Mutating an antibody Fv against an ArsR family regulator

The target was an ArsR family transcriptional regulator from a Candidatus Woesearchaeota archaeon.

Target sequence: MPVKRKYAELRRLLLENFSKGQKTVNQAATETGINWRTVDNHIIYLAGKGYLKEVFVSRYVKIYEITERGRTALAGGGV

Starting Fv, with its heavy chain (HC) and light chain (LC) each numbered sequentially: VH: EVQLVESGGGLVQPGGSLRLSCAASGFTISIDEMSWVRQAPGKGLEWVSVIYILGETNYADSVKGRFTISRHNSKNTLYLQMNSLRAEDTAVYYCARGLSTIRVWGQGTTVTVSS VL: DIVMTQSPSFLSASVGDRVTITCRASQGINVLLAWYQQKPGKAPKLLIYAASVLQSGVPSRFSGSGSGTEFTLTISSLQPEDFATYYCQQIYGSPPWTFGQGTKLEIK

Backbone model:
């Protein structure tokens, strides 16, 4: 499969997961079964597109939530 | 202005059914997570149900199998179908935009289950 | 289910007092905790999310702290409009997202 399609599939799974509640990177990884480092990398992309935002940041934990732009992207079938 | 307005509450006998409606304005209901939260008289808040953006639903154990959350996208309206009602379902029912952190609540509609 | 226990259940205080309300979770929930204010006959209003982040439009006399299992809501100088019932809610993981039983704050 093309690398672009696999990334898009993972990004959509993560965006859907964040649509189900505010959570940490580790919670998203556990809930999706996706490797923690892979999750962290895709969060950079999703936040850069404005689909996720940080709602709490400390040295030890970051909490993200889906944005209105992210909800629109998810509902429209693209990410 | 984002608003949620509930309706359809009333007095119903045990074992009866009722359908609550929540009319949304100022946003598109089909692209948001929506919830129901209830409050029994003189008691605290209890999460009841959620419908996620892609249509998956979840329910509190106390209502599972009896209540159904749904939405009608062209009417921009959320519903709660309540079947096999019990006295313990007596509460004010709030429609909510969001799931866990709720920033927008409706005014509530009262359901009374009594003989 | 994660059980949320608030303390105290009832609190009597005077305008100008510093008030602290505590919420305890039956398991670790990180900072995934919200606080709501509810006045009689009205819907709840979000005050704080992520344990300590103040919701837009909420007066700065409200603050929250805590992580893990112990959380506090503090009102630094109580105002007449603050007499209400306060609820915490855990928002950790999957539903149900349970509430504390509430703390009714009354005028002394």
């Amino acid at each position: 499969m093309p690398v672009k399609r696999k990334y898009a599939e993972l990004r959509r799974l993560l965006l859907e997961n964040f649509s189900k509640g505010q959570k940490t990177v580790n919670q998203a990884a556990t809930e999706t079964g996706i490797n923690w480092r892979t999750v962290d990398n895709h969060i950079i992309y999703l936040a850069g597109k404005g689909y996720l935002k940080e709602v709490f940041v400390s040295r030890y934990v970051k909490i993200y939530e889906i944005t209105e732009r992210g909800r629109t992207a998810l509902a429209g079938g693209g990410v | 202005e984002v608003q949620l307005v509930e309706s359809g509450g009333g007095l119903v006998q045990p074992g009866g059914s009722l359908r609550l409606s929540c009319a949304a304005s100022g946003f598109t209901i089909s692209i948001d997570e929506m919830s129901w939260v209830r409050q029994a008289p003189g008691k605290g808040l209890e999460w009841v149900s959620v419908i996620y953006i892609l249509g998956e639903t979840n329910y509190a154990d106390s209502v599972k199998g009896r209540f159904t959350i749904s939405r009608h996208n062209s009417k921009n309206t959320l519903y709660l179908q309540m079947n096999s009602l019990r006295a313990e379902d007596t509460a004010v029912y709030y429609c909510a935009r969001g799931l866990s952190t709720i920033r927008v609540w409706g005014q509530g509609t009262t359901v009374t289950v009594s003989s | 289910d994660i059980v949320m226990t608030q303390s105290p259940s009832f609190l009597s205080a005077s305008v100008g007092d510093r008030v602290t309300i505590t919420c305890r979770a039956s398991q670790g929930i990180n900072v995934l905790l919200a606080w709501y204010q509810q006045k009689p006959g009205k819907a709840p209003k979000l005050l704080i999310y992520a344990a300590s982040v103040l919701q837009s439009g909420v007066p700065s006399r409200f603050s929250g702290s805590g992580s893990g299992t112990e959380f506090t809501l503090t009102i630094s100088s109580l105002q007449p409009e603050d007499f209400a019932t306060y609820y915490c809610q855990q928002i950790y993981g999957s539903p149900p997202w349970t509430f504390g039983q509430g703390t009714k704050l009354e005028i002394k």

Every structure and binding outcome described here was computed, and nothing was measured.

The first design carried HC Y52->F / LC L32->I, and its predicted binding was greatly reduced. In CDR-H2, F52 lay against target K20 as the tyrosine had, and in CDR-L1, I32 kept the leucine's contacts with target Q22 and I63. The losses appeared elsewhere: HC E33 no longer packed against target R71, nor LC A50 against target F56. Removing a hydroxyl or moving a side-chain branch may have shifted the fit, but these small changes did not fully explain so large a drop. The starting Fv remained the working design.

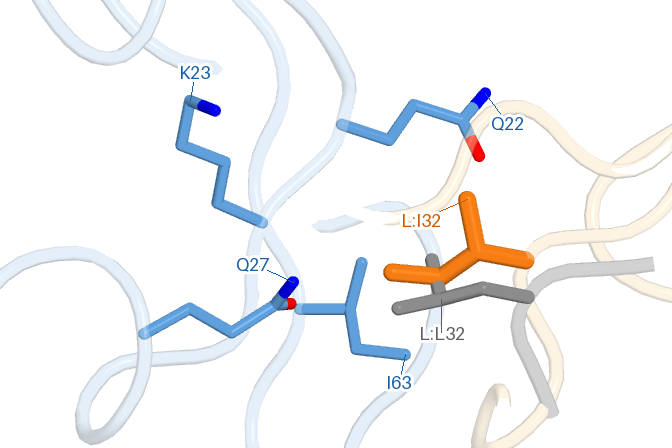
LC L32->I near target Q22, K23, Q27 and I63, with the old side chain gray, the new one orange and target residues blue. Here and below, any dashes link polar atoms that lie close in one sampled model; the text follows the consensus of the predictions, so the two can differ.

With HC Y52->V / LC L32->R, the Fv was far less likely to bind, by the model. No reliable bound structure emerged, so there were no new contacts to inspect. Valine probably could not cover target K20 as the tyrosine ring had, while arginine brought a long, charged side chain to the place where leucine had met target Q22 and I63. Either could have been responsible, and both were dropped.

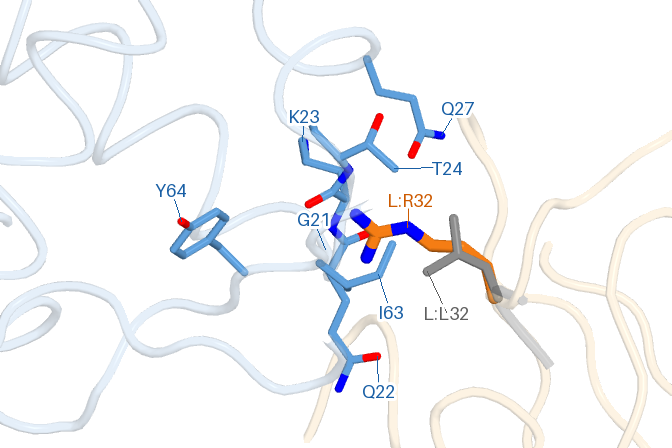
LC L32->R, laid onto the earlier design's pose, with target residues including Q22, K23, Q27 and I63.

HC D32->P / HC Y52->R was also predicted to bind far worse, and could not be placed on the target with confidence. In the working design, HC D32 in CDR-H1 formed a salt bridge with target R71. Proline removed that charge and may have constrained the loop, and arginine at HC 52 would have put a positive charge beside target K20. Neither mutation was kept.

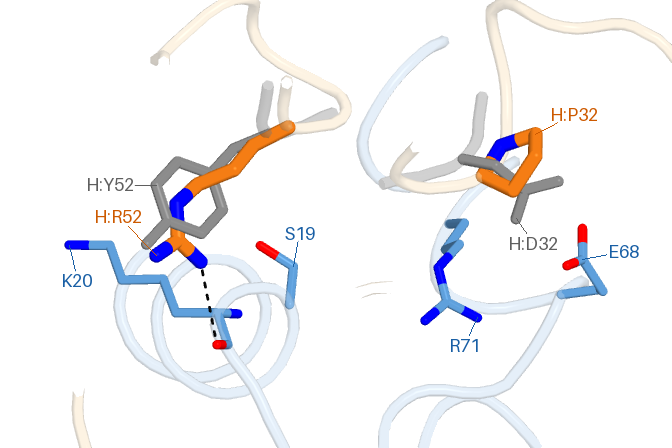
HC Y52->R / HC D32->P with target S19, K20, E68 and R71.

The pair HC Y52->E / LC L32->R was far inferior by the score, again without a dependable pose. Glutamate might seem a natural partner for target K20, but HC E56 already formed a salt bridge with that lysine, and the ring that had lain against it was gone. Since LC R32 was present too, the glutamate could not be judged alone. The working design stayed as it was.

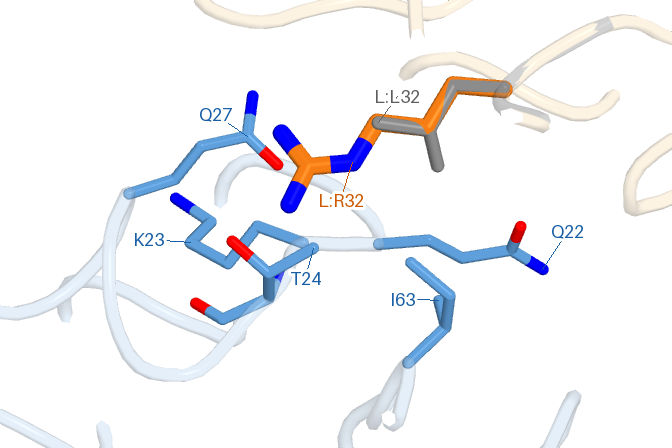
LC L32->R, superimposed on the earlier design's pose, with target Q22, K23, T24, Q27 and I63.

Next came HC E33->Q / HC T101->K, which improved predicted binding. In CDR-H1, E33 had packed against target R71 and formed a salt bridge with it, whereas the neutral Q33 hydrogen-bonded to the backbone of target S19. Unlike a carboxylate, an amide can donate a hydrogen bond to a backbone carbonyl. In CDR-H3, T101 had only grazed target Q22, but the longer K101 reached target E65 to form a salt bridge, despite lying near the positive target K53.

The surroundings shifted as well. The backbone of HC I31 gained a hydrogen bond to target R71, and HC I53 lost contact with target L74. HC R103 gave up its salt bridge with target E65, while HC R97 lost its own with target E68 and sat near the like charge of target R71. The exchange was favorable overall, though the credit could not be divided between the mutations. Both entered the working design.

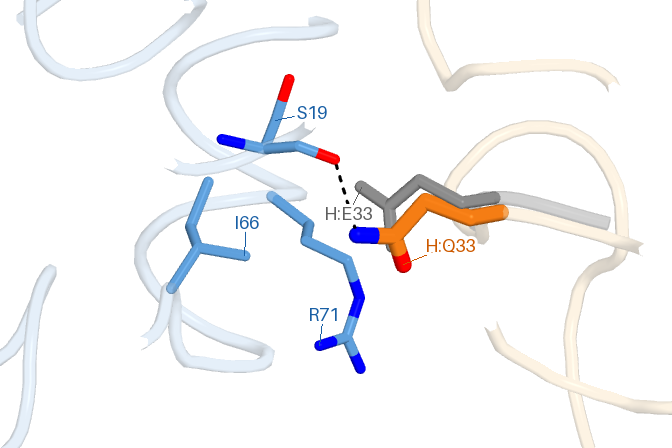
HC E33->Q with target S19, I66 and R71.

HC K101->L / LC L32->S sharply reduced predicted binding. HC L101 only brushed target Q22 and E65, and the lysine's salt bridge was gone, although HC R103 paired with target E65 again. The small LC S32 lost the leucine's packing against target Q22 and scarcely reached target I63. Both sites plausibly contributed, one through charge and the other through lost bulk, and the design was set aside.

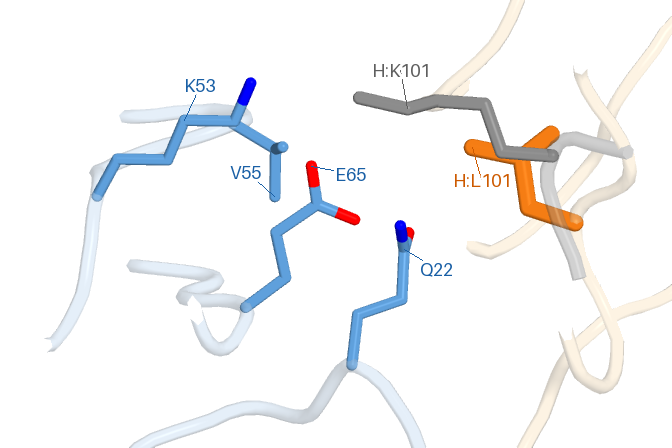
HC K101->L with target Q22, K53, V55 and E65.

A design with HC D32->R / HC L54->W was much less likely to bind, by the model, and gave no trustworthy complex. Arginine at HC 32 reversed the charge facing target R71. In CDR-H2, L54 had rested against target E16 and L74, both on helices, where tryptophan may have been too large to fit. Both mutations were discarded.

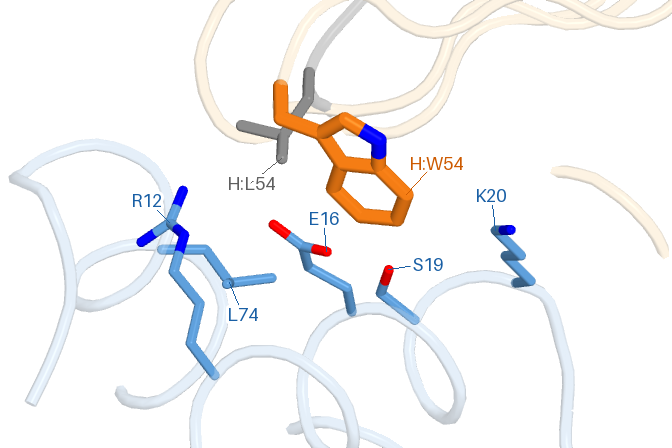
HC L54->W with target R12, E16, S19, K20 and L74.

The single mutation HC L99->K was predicted to bind far worse. This CDR-H3 leucine had packed against target K20, whereas the lysine made only a glancing contact with target G21. HC Q33 also lost its hydrogen bond to target S19, and a new contact between LC V31 and target I63 did not compensate. A lysine has a long hydrocarbon stem as well as a charged tip, so target K20 probably suited a hydrophobic neighbor much better than another positive charge. HC L99 was retained.

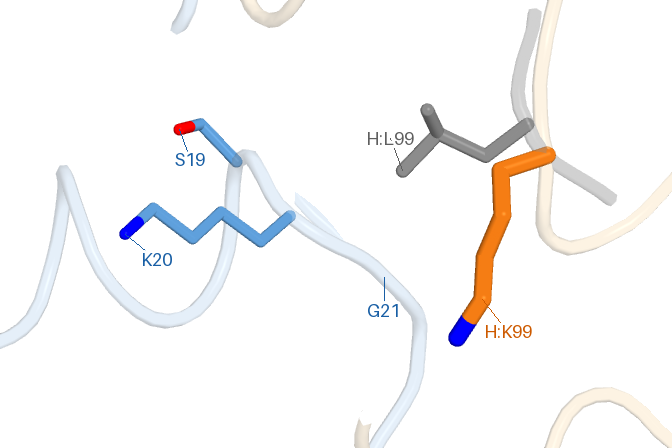
HC L99->K with target S19, K20 and G21.

LC G93->E, in CDR-L3, reduced predicted binding. The glycine had lain at the edge of contact with target Q27 and E31, and the glutamate still only skimmed Q27. Meanwhile, LC Y92 lost its packing against target Q27, and HC I31 lost its backbone hydrogen bond to target R71. The added side chain apparently disturbed the fit without finding a partner for its charge, and it was not carried forward.

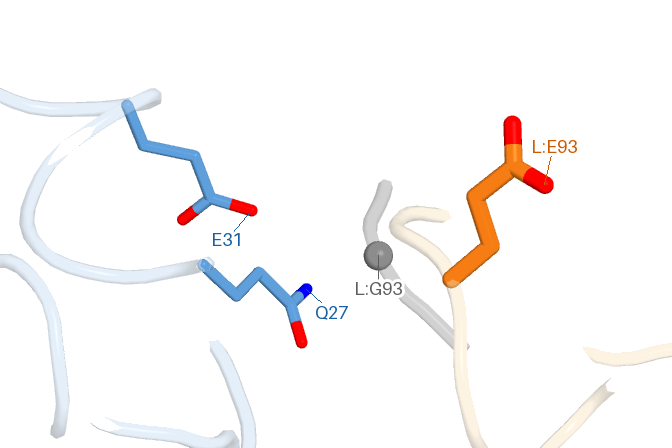
LC G93->E with target Q27 and E31.

HC I53->L / LC W97->Y was inferior by the score. In CDR-H2, I53 had contacted target R71 and A75, but L53 met target L74 instead. In CDR-L3, tyrosine was as marginal a neighbor of target K20 as tryptophan had been, yet HC L99 lost its packing against that lysine. The different branching at HC 53 or the smaller ring at LC 97 may have altered how the loops sat. The working design kept its earlier residues.

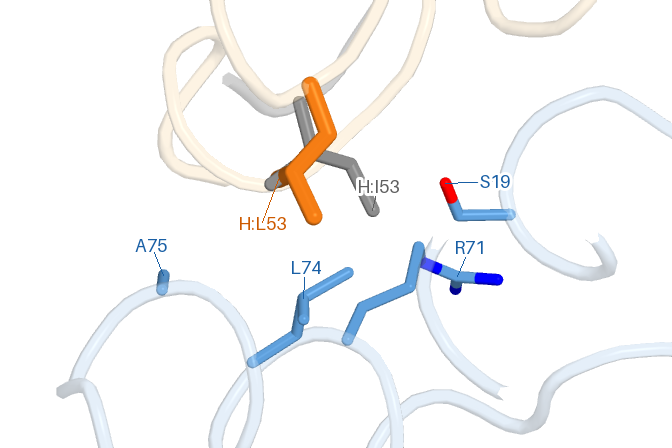
HC I53->L with target S19, R71, L74 and A75.

After HC K101->R / LC N30->L, predicted binding was essentially unchanged. Arginine reproduced both the lysine's salt bridge with target E65 and its proximity to target K53, suggesting that either positive side chain could serve. In CDR-L1, N30 had rested against target V61, while L30 made only faint contact with target T24 and Q27. LC Y92 also lost its packing against target Q27. With no clear gain, the pair was not adopted.

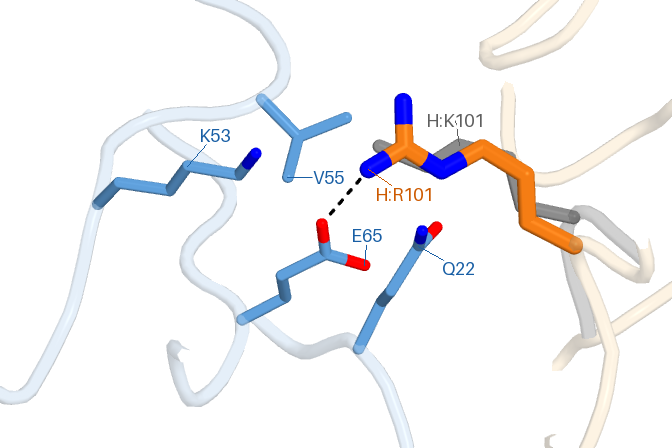
HC K101->R with target Q22, K53, V55 and E65.

The Fv bearing HC I31->N / HC L99->I was predicted to bind worse. In CDR-H1, I31 had packed against target A75 and hydrogen-bonded through its backbone to target R71. N31 kept neither interaction, lying loosely beside target R71, T72 and A75. HC I99 still contacted target K20, so the visible losses pointed toward HC 31, although the pairing left that unproven. Neither change was retained.

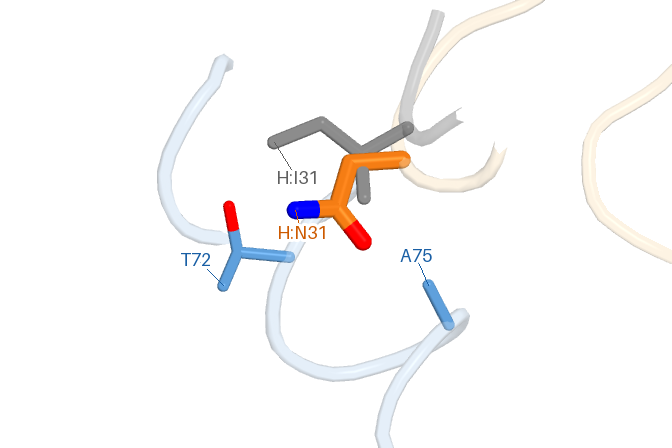
HC I31->N with target T72 and A75.

LC Y92->N, made alone, improved predicted binding. The CDR-L3 tyrosine had leaned against target Q27, and the smaller asparagine hydrogen-bonded to it instead. New hydrogen bonds also formed around target Q22, a loop residue: from HC S100, from the backbone of LC I91, and between the backbones of LC G93 and Q22 itself. HC I31 lost its backbone bond to target R71. Replacing the bulky ring probably let CDR-L3 settle against this polar stretch of the target. LC N92 joined the working design.

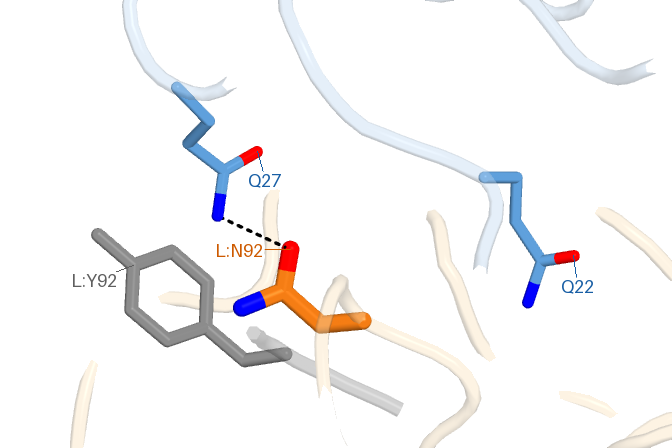
LC Y92->N with target Q22 and Q27.

HC D32->Y / LC G93->D was superior by the score. HC Y32 exchanged the aspartate's salt bridge with target R71 for packing against it, a common arrangement for an aromatic ring and an arginine. HC I31 regained its backbone hydrogen bond to target R71 but lost its packing against target A75. LC D93 preserved the backbone bond with target Q22, packed against target K23 and Q27, and formed a salt bridge with K23, though it lay near the negative target E31.

Glutamate at LC 93 had formed no such bridge. Aspartate's shorter reach may have fitted better, or the intervening LC Y92->N may have positioned the loop for an acid. Its contribution could not be separated from that of HC Y32, and both were carried forward.

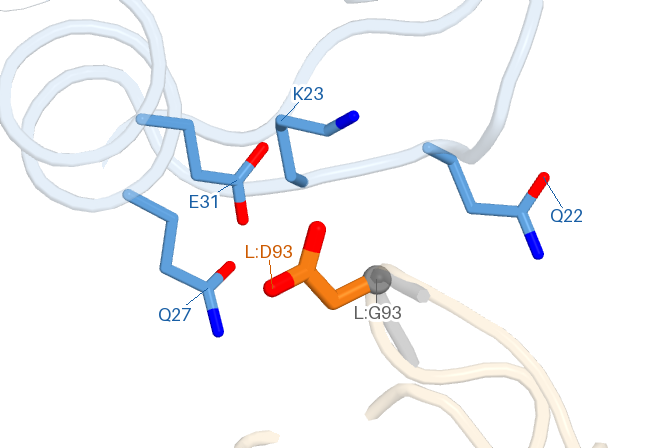
LC G93->D with target Q22, K23, Q27 and E31.

With HC S30->N / HC S100->L, predicted binding was greatly reduced. HC 30, in CDR-H1, remained on the fringe of target A75. In CDR-H3, L100 packed against target Q22 but could not supply the serine's hydrogen bond. LC I91 also lost its backbone bond to target Q22, LC D93 lost its packing against target K23, and HC K101 came close to the like charge of target K53. Crowding of the polar network by leucine seemed the likelier cause, though it was not tested alone. Both mutations were dropped.

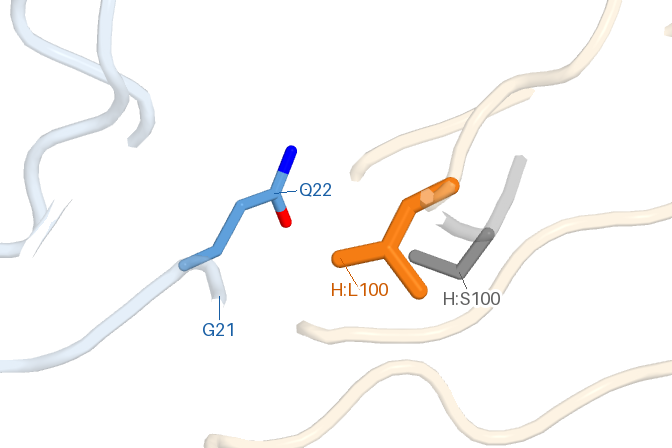
HC S100->L with target G21 and Q22.

The best design overall therefore carried HC D32->Y / HC E33->Q / HC T101->K / LC Y92->N / LC G93->D. It was predicted to bind far better than the starting Fv, and its interface was modelled with confidence.

Final sequence: VH: EVQLVESGGGLVQPGGSLRLSCAASGFTISIYQMSWVRQAPGKGLEWVSVIYILGETNYADSVKGRFTISRHNSKNTLYLQMNSLRAEDTAVYYCARGLSKIRVWGQGTTVTVSS VL: DIVMTQSPSFLSASVGDRVTITCRASQGINVLLAWYQQKPGKAPKLLIYAASVLQSGVPSRFSGSGSGTEFTLTISSLQPEDFATYYCQQINDSPPWTFGQGTKLEIK

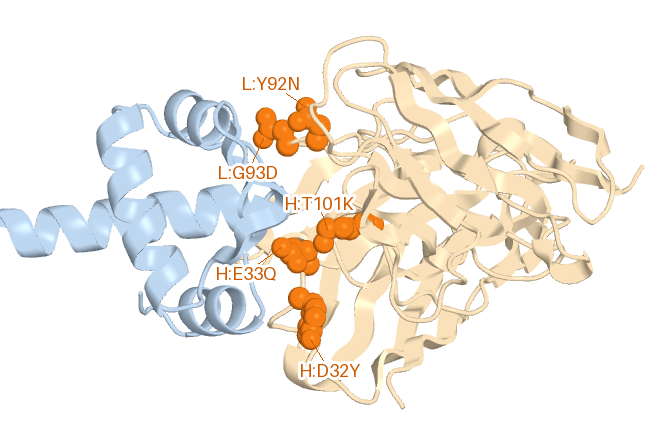
The whole final complex, with the target pale blue, the binder pale orange and side chains that differ from the start as orange spheres.

Against this target, the predictions favored compact polar residues around target Q22, K23 and Q27: serine at HC 100 and asparagine at LC 92 for hydrogen bonds, and aspartate at LC 93 for a salt bridge. Target K20 was best served by aromatic HC Y52 and hydrophobic HC L99, with HC E56 meeting its charge. The helical surface at target E16, R71, L74 and A75 suited packing by HC Y32, I53 and L54. The favored designs also had an amide at HC 33 for the backbone of target S19, a positive side chain at HC 101 for target E65, and LC V31 and L32 against target F56 and I63.

The clearest things to avoid, each tested alone, were lysine at HC 99 and, at least beside LC Y92, glutamate at LC 93. Paired mutations also argued against replacing HC I31, HC Y52, HC I53 or LC L32, adding bulk at HC 54 or HC 100, and placing proline or arginine at HC 32. Overall, the predictions favored preserving the shapes of the central packing residues while adding well-placed polar contacts beside them.